# A helical minibinder for a LacI family regulator

The target is a LacI family DNA-binding transcriptional regulator from Pseudonocardiaceae, possibly a single domain of it.

Target sequence: MVPTIRTDHTRPVAEVLGHLLDLGHRRIARVSGPTPLLHTQARTAALLEGCTAASIKPTIVEGDYSEEAGAKLTAALLRQPEPPTAILYDNDVMAVAGLAAAAELDIAVPDQLSLVAWDDSTLCRLASPALTTMSVDVHEFGLTVAESVLERIDGVPVTPRWSPTARYIPRGTTAPPPIQASSTRGPR

Starting binder: MKFFSEEEIEGFKEGFKKIKKRAKKKGFSKEEEKELLEEFVEKVDKEFGGYDPDFLSEFKKEKLKS

Modelled complex:
């Protein structure tokens, strides 16, 4: 049977990737939620598909939505020999922790590193810079679920519904990647 | 720690109230009403589990008591 509530994860991931590619990013990482979760798998698959179409290979690491995971995984990504210039997080907490981890490493956001959160919370709006995020209309989702349950109460066939699709909200944590211009530290 | 805005929380509360009112109007038993409210919470929790587990847990406790 089809699920009564469906979520489109592909379009919002393609949207945020498109924005990052348009800015010029080619080294993109994802700090995902737990891999047993279906929405984690769907977002990862969507990112891989879009990156393959763009002839880039993302770095994907598994988080658990926690502050600790966000901080540790961001720091690990940024210590790589060719670190990502943009990181996508599966929630707001890991993204805020990532912003703090970048600051501890003296990596400027957005000038050296772009960060994108998922879910637009007070944390995202109050961060400095304020976090670019994929916003989910949680209010509308709650009402959508309620309509499904009301149909059961009324004894009518339950209508399959789409949950609200995440929307890209640009803020202060996204910018073009640093230029690797010929100023290769020469005698200048 | 609060991950949802007041407007987002009001959406959950509004949905919950509609379900409770409709179930009572249709003559559902207290046990049937509880099952319907649990279904609502579980569907919401499935989408947002892990974002604020303390909030959703406290929301379940508060709204299922009555």
């Amino acid at each position: 049977m089809v699920p009564t509530i469906r979520t489109d994860h592909t379009r919002p991931v393609a949207e945020v990737l498109g924005h990052l590619l348009d800015l010029g990013h080619r080294r993109i990482a994802r700090v995902s939620g737990p891999t047993p979760l279906l929405h984690t798998q769907a977002r990862t698959a969507a990112l891989l598909e879009g990156c393959t179409a763009a002839s880039i290979k993302p770095t994907i690491v598994e988080g658990d939505y926690s502050e600790e995971a966000g901080a540790k995984l961001t720091a690990a990504l940024l210590r790589q020999p060719e670190p990502p210039t943009a990181i996508l997080y599966d929630n707001d907490v890991m993204a805020v922790a990532g912003l703090a981890a970048a600051a501890e490493l003296d990596i400027a956001v957005p000038d050296q590193l772009s960060l994108v959160a998922w879910d637009d919370s007070t944390l995202c709006r109050l961060a400095s810079p304020a976090l670019t995020t994929m916003s989910v209309d949680v209010h509308e989702f709650g009402l959508t679920v309620a309509e499904s349950v009301l149909e059961r109460i009324d004894g009518v066939p339950v209508t399959p519904r789409w949950s609200p699709t995440a929307r890209y909200i640009p803020r202060g944590t996204t910018a073009p990647p640093p230029i690797q211009a010929s100023s290769t530290r020469g005698p200048r | 720690m609060k991950f949802f805005s007041e407007e987002e929380i009001e959406g959950f509360k509004e949905g919950f109230k509609k379900i409770k009112k409709r179930a009572k109007k249709k003559g559902f038993s207290k046990e049937e009403e509880k099952e319907l409210l649990e279904e609502f919470v579980e569907k919401v929790d499935k989408e947002f589990g892990g974002y604020d587990p303390d909030f959703l847990s406290e929301f379940k406790k508060e709204k299922l008591k009555s």

The site centres on the target helix running from V138 to D154, a largely nonpolar surface with charged R152 and D154 at one end. The 66-residue binder lays two helices against it. Structures and verdicts alike come from computation, with nothing measured in the laboratory. Each mutant carries swaps in the binder and is compared with the reference, the best design so far, initially the starting one.

## Along the target helix

The first mutant combines A23D and F40M. Binder A23 grazes target I153, while F40 rests on target V145 and A146. The pair is predicted to be strongly deleterious, and no reliable binding pose emerges. A charge beside isoleucine and the loss of a rigid ring are both plausible causes.

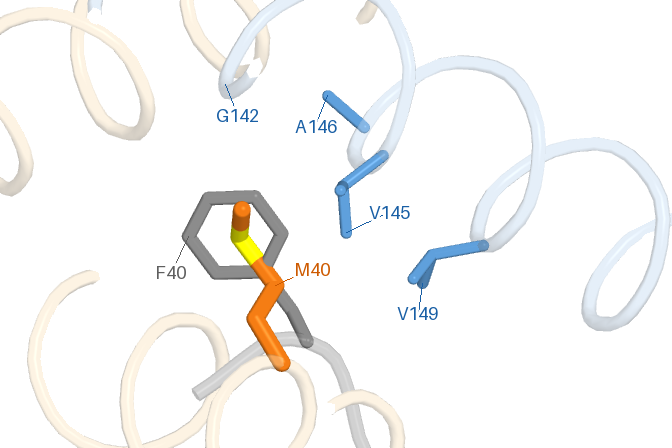
F40M near target G142, V145, A146 and V149, with the old side chain gray, the new one orange and target residues blue. These views use one predicted model apiece and draw its polar contacts as dashes; the discussion ignores those that don't recur across predictions.

F12Y and E39Q alter a ring lying on target V138 and G142 and a glutamate that touches target V149 and forms a salt bridge with R152. The prediction is again strongly deleterious, with the binder's placement uncertain. Tyrosine's hydroxyl may fit poorly against nonpolar surface, though glutamine also removes a charge.

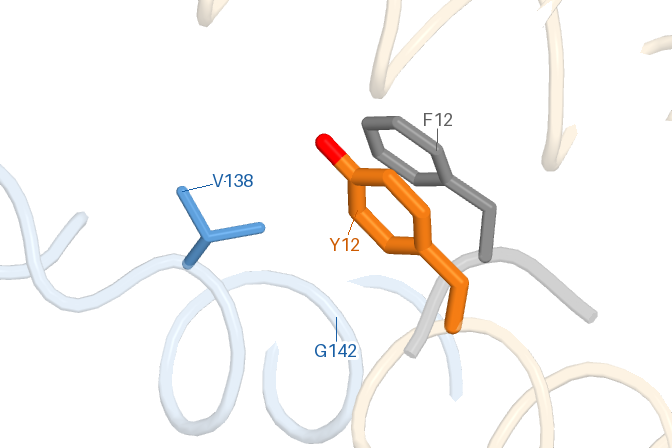
F12Y beside target V138 and G142.

F40L shrinks the ring over target V145 and A146, and E47L replaces a glutamate lying against target F141. Together they are predicted to be highly deleterious. No dependable pose is available to explain why, but added hydrophobicity is apparently not enough.

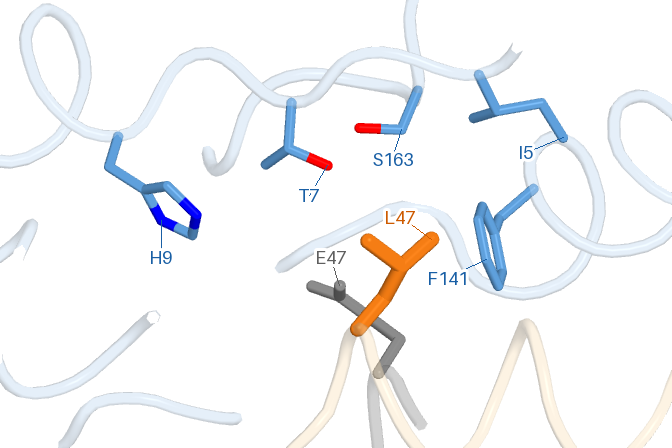
E47L with target T7, F141 and S163.

R22M and E39A remove the binder's salt bridges to target D154 and R152, respectively; R22 also leans on target L150 and I153. A large deleterious effect is predicted, and the complex has no trustworthy arrangement. Losing both charge pairs may leave this end poorly anchored.

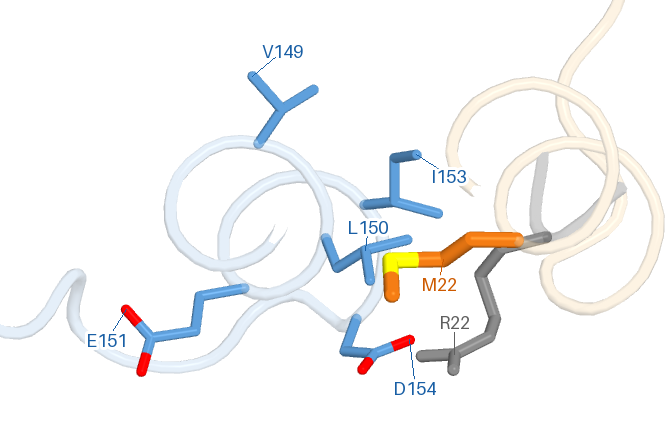
R22M, overlaid on the reference pose, near target L150, I153 and D154.

E8L replaces a glutamate against target V138, while F40L again alters the contact with target V145 and A146. This mutant is predicted to be severely deleterious and cannot be placed with confidence. The recurring loss of binder F40 makes it a suspect, although it never changes alone.

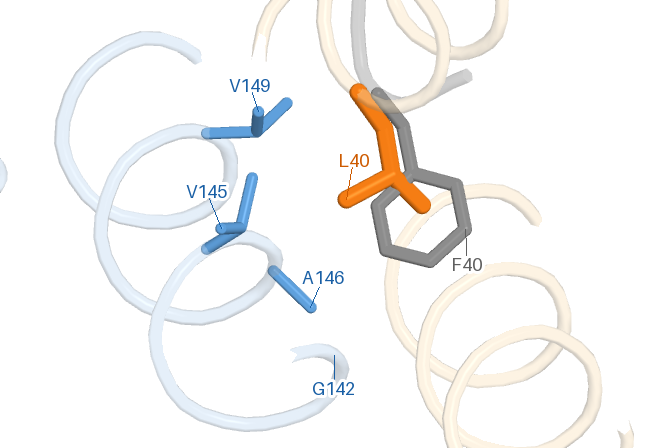
F40L facing target G142, V145, A146 and V149.

## The loop beside target Y65

E8N shortens the side chain on target V138, and Y51N removes a ring resting on target Y65. The combination is predicted to be neutral, so the reference stays. Binder N8 still meets V138, and N51 hydrogen-bonds to target D119, perhaps offsetting the lost aromatic contact.

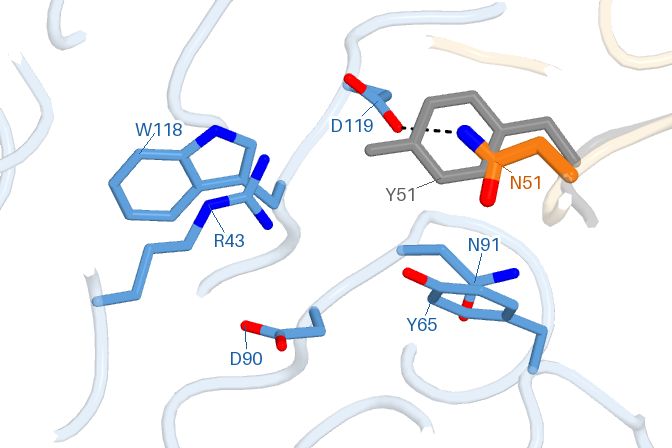
Y51N near target Y65 and D119.

## The binder's second helix and its neighbours

E10D trims a residue that only brushes target H139, and F40H puts a polar ring over target V145 and A146. The result is predicted to be deleterious. Both positions keep their contacts, but binder K43 loses its hydrogen bond to target S148. Histidine probably suits this nonpolar patch less well than phenylalanine.

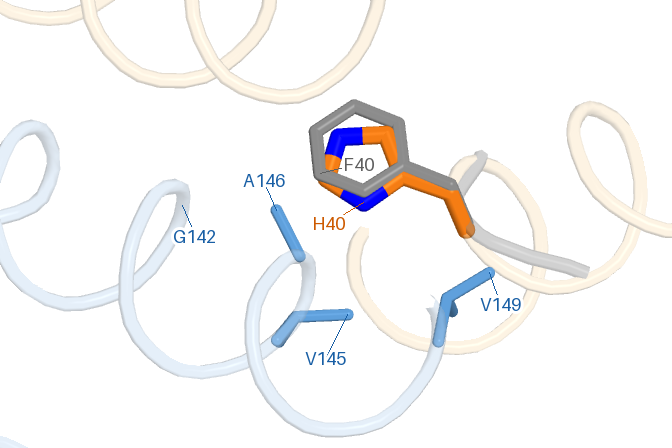
F40H over target V145 and A146.

E39L and F40A change the neighbours covering target V149 and R152, and V145 and A146. The pair is predicted to be deleterious. Binder L39 keeps its packing without the salt bridge, while A40 scarcely reaches V145 and V149. Alanine likely leaves a gap where the ring sat.

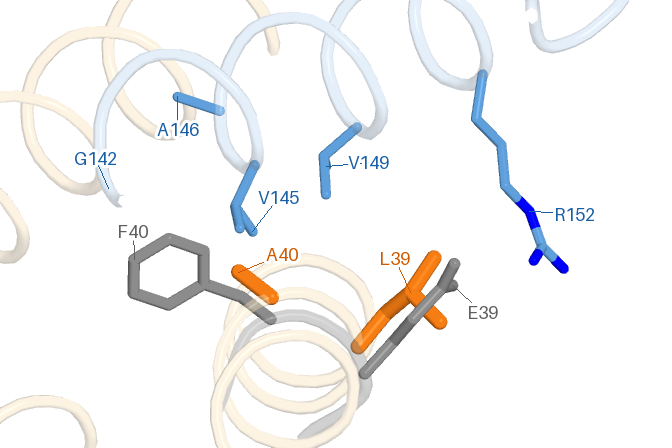
E39L and F40A opposite target V145, A146, V149 and R152.

F4W enlarges a ring on target V138, and E39F replaces the partner of target V149 and R152. The predicted effect is deleterious. Binder W4 stays on V138, F39 touches only V149, and the bond from binder K43 to target S148 disappears. Tryptophan's bulk or the lost R152 contact could be responsible.

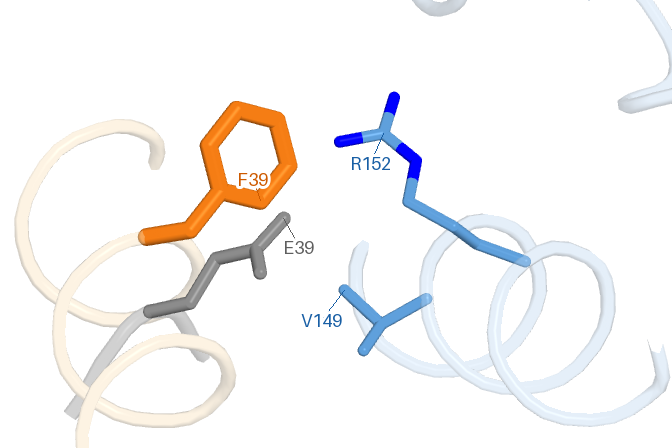
E39F beside target V149 and R152.

F40L and F48L exchange two rings for leucines, one on target V145 and A146, the other on target V138 and F141. This too is predicted to be deleterious. Binder L40 retains only V145 and L48 only F141. Although binder F12 now reaches F141, the smaller side chains seem to cover the helix less completely.

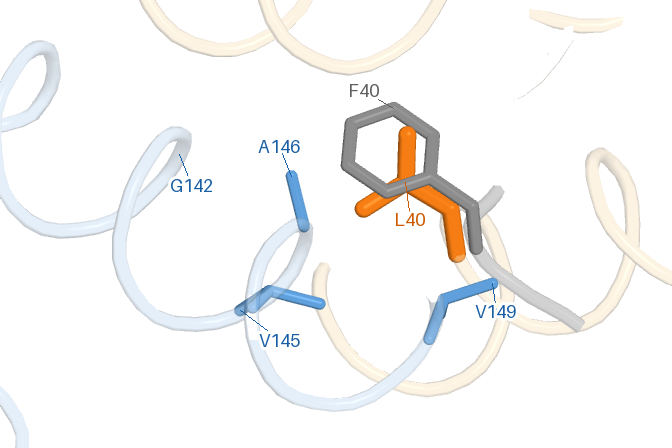
F40L with target V145, A146 and their neighbours.

E39Q and E47S neutralize the glutamates at target V149 and R152 and at target F141. The mutant is predicted to be deleterious. Binder Q39 makes only glancing contact with R152, S47 stays on F141, and binder K43 gives up its bond to target S148 while meeting target I5. Thinner coverage around R152 may contribute.

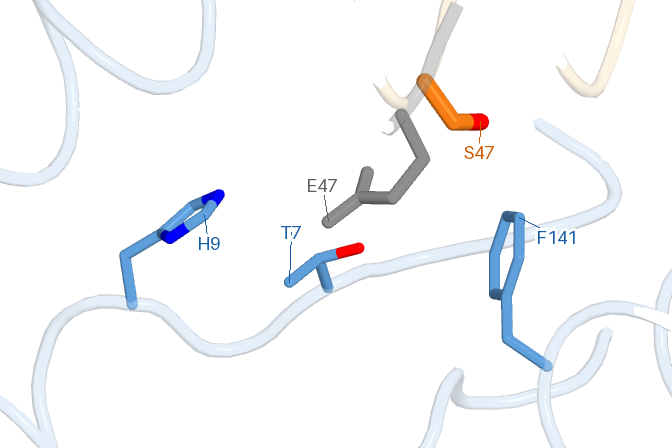
E47S near target T7, H9 and F141.

## The binder's first helix and loops

E7V changes a residue that skims target H139, while R22Q replaces the arginine spanning target L150, I153 and D154. The swaps are predicted to be deleterious. Binder V7 meets target V138 and binder I19 gains L150, but Q22 holds only L150. Contacts from binder E14, K26 and V44 to target L143, D154 and V145 also lapse. Arginine's reach and charge are probably hard to replace.

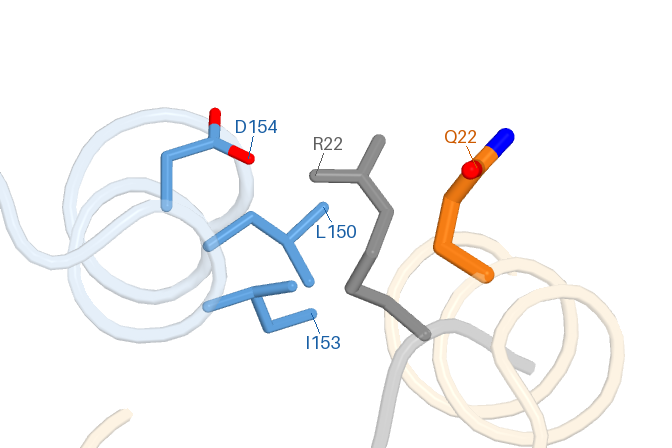
R22Q beside target L150, I153 and D154.

E7Y alters the same light contact with target H139, and G49P changes a loop glycine with no consistent target partner. The pair is predicted to be strongly beneficial and becomes the reference. Binder Y7 settles on H139, and P49 lies against target L37 and H39. Binder F40 gains target G142, and binder E47 hydrogen-bonds to target S163. Meanwhile the links from binder K43, V44 and Y51 to target S148, V145 and Y65 are lost. Tyrosine adds a broad contact surface and proline may stiffen the loop, but their contributions cannot be separated.

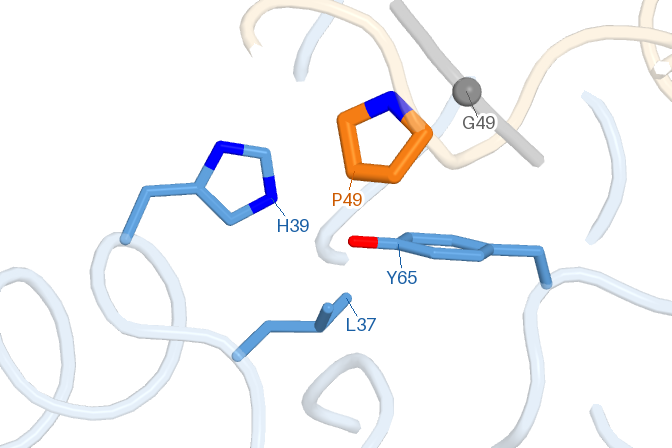
G49P among target L37, H39 and Y65.

On this new reference, K2R replaces a lysine that touches target D119 and forms a salt bridge with D92. It comes with E39F, replacing the glutamate paired with target R152. The mutant is predicted to be beneficial, and both swaps are carried forward. Binder R2 keeps the D92 salt bridge and hydrogen-bonds to the backbone of target D120, while F39 covers target V149 and R152. Arginine's extra hydrogen-bond donors may help. E39F fared poorly alongside F4W, so its value may depend on context, or K2R may supply the gain.

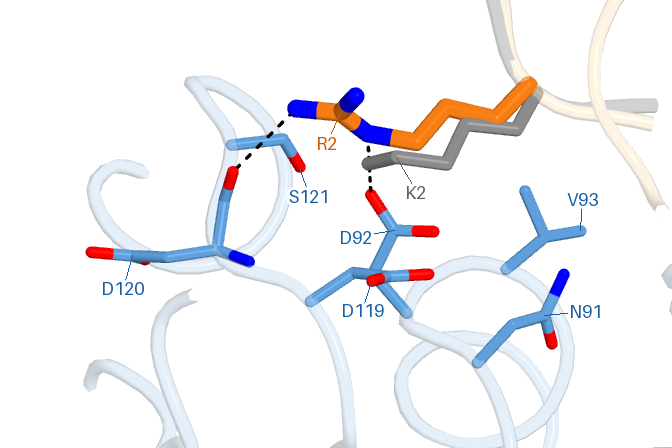
K2R near target D92, D119, D120 and S121.

F28Y adds a hydroxyl to the ring on target I153, and G50S changes a glycine just within reach of target Y65. The predicted effect is neutral, and neither is kept. Binder Y28 stays on I153, S50 meets Y65 and hydrogen-bonds to target D119, and binder R2 reaches target S121. Binder F39 loses target R152, possibly cancelling those gains.

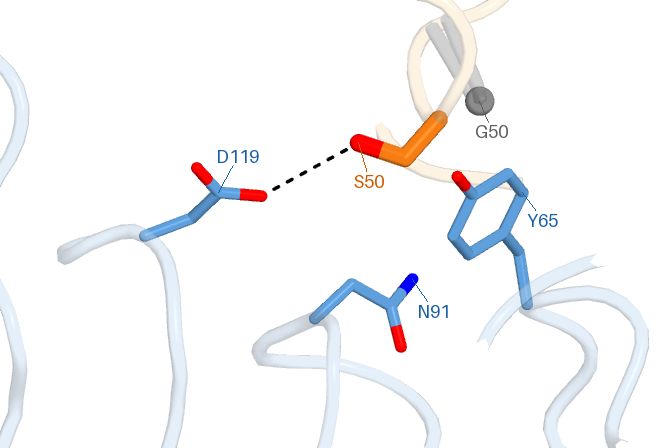
G50S beside target Y65, N91 and D119.

E14K reverses a charge lying against target L143, and F28Y again modifies the ring on target I153. This pairing is also predicted to be neutral, leaving the reference unchanged. Binder K14 only brushes target H139 and L143, while Y28 holds I153. Binder K18 forms a salt bridge with target E147 and binder R22 packs closer to target D154, but binder F39 leaves R152. The gains and losses appear to balance.

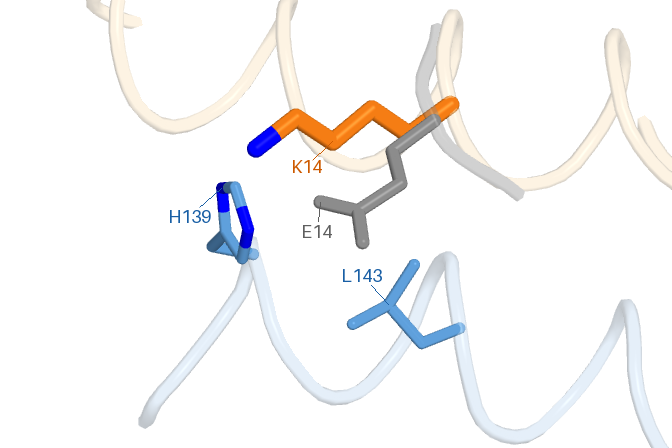
E14K near target H139 and L143.

## The whole interface

The best design carries K2R, E7Y, E39F and G49P, and its predicted interface is confident and far better than the starting one. In this complex, binder P49 lies against target L37 and Y65.

Final binder: MRFFSEYEIEGFKEGFKKIKKRAKKKGFSKEEEKELLEFFVEKVDKEFPGYDPDFLSEFKKEKLKS

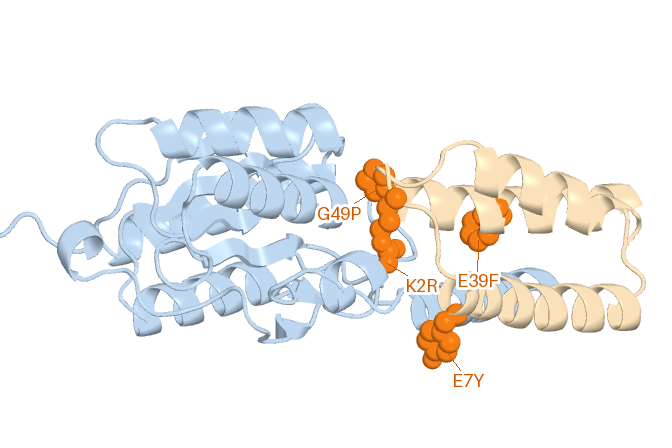
The final complex, with the target pale blue, the binder pale orange and side chains that differ from the start as orange spheres.

## What this target wants

The predictions favor broad nonpolar coverage of the target helix. Binder F4, F12 and F48 gather around target V138, F40 covers G142, V145 and A146, and binder I19, F28 and L36 cover the V149 and I153 end. Long basic side chains suit the flanking acids, with binder R22 at target D154 and R2 at target D92. The largest predicted gain pairs tyrosine at binder position 7, against target H139, with proline at 49.

Binder positions 8, 14, 28, 50 and 51 appear to tolerate some change, and the salt bridge to target R152 is dispensable in the final design. The predictions argue against smaller or more polar replacements for F40, against removing R22 and, more tentatively, against changing F12, E47 or F48. Because every swap came with a partner, these preferences remain inferences about individual positions.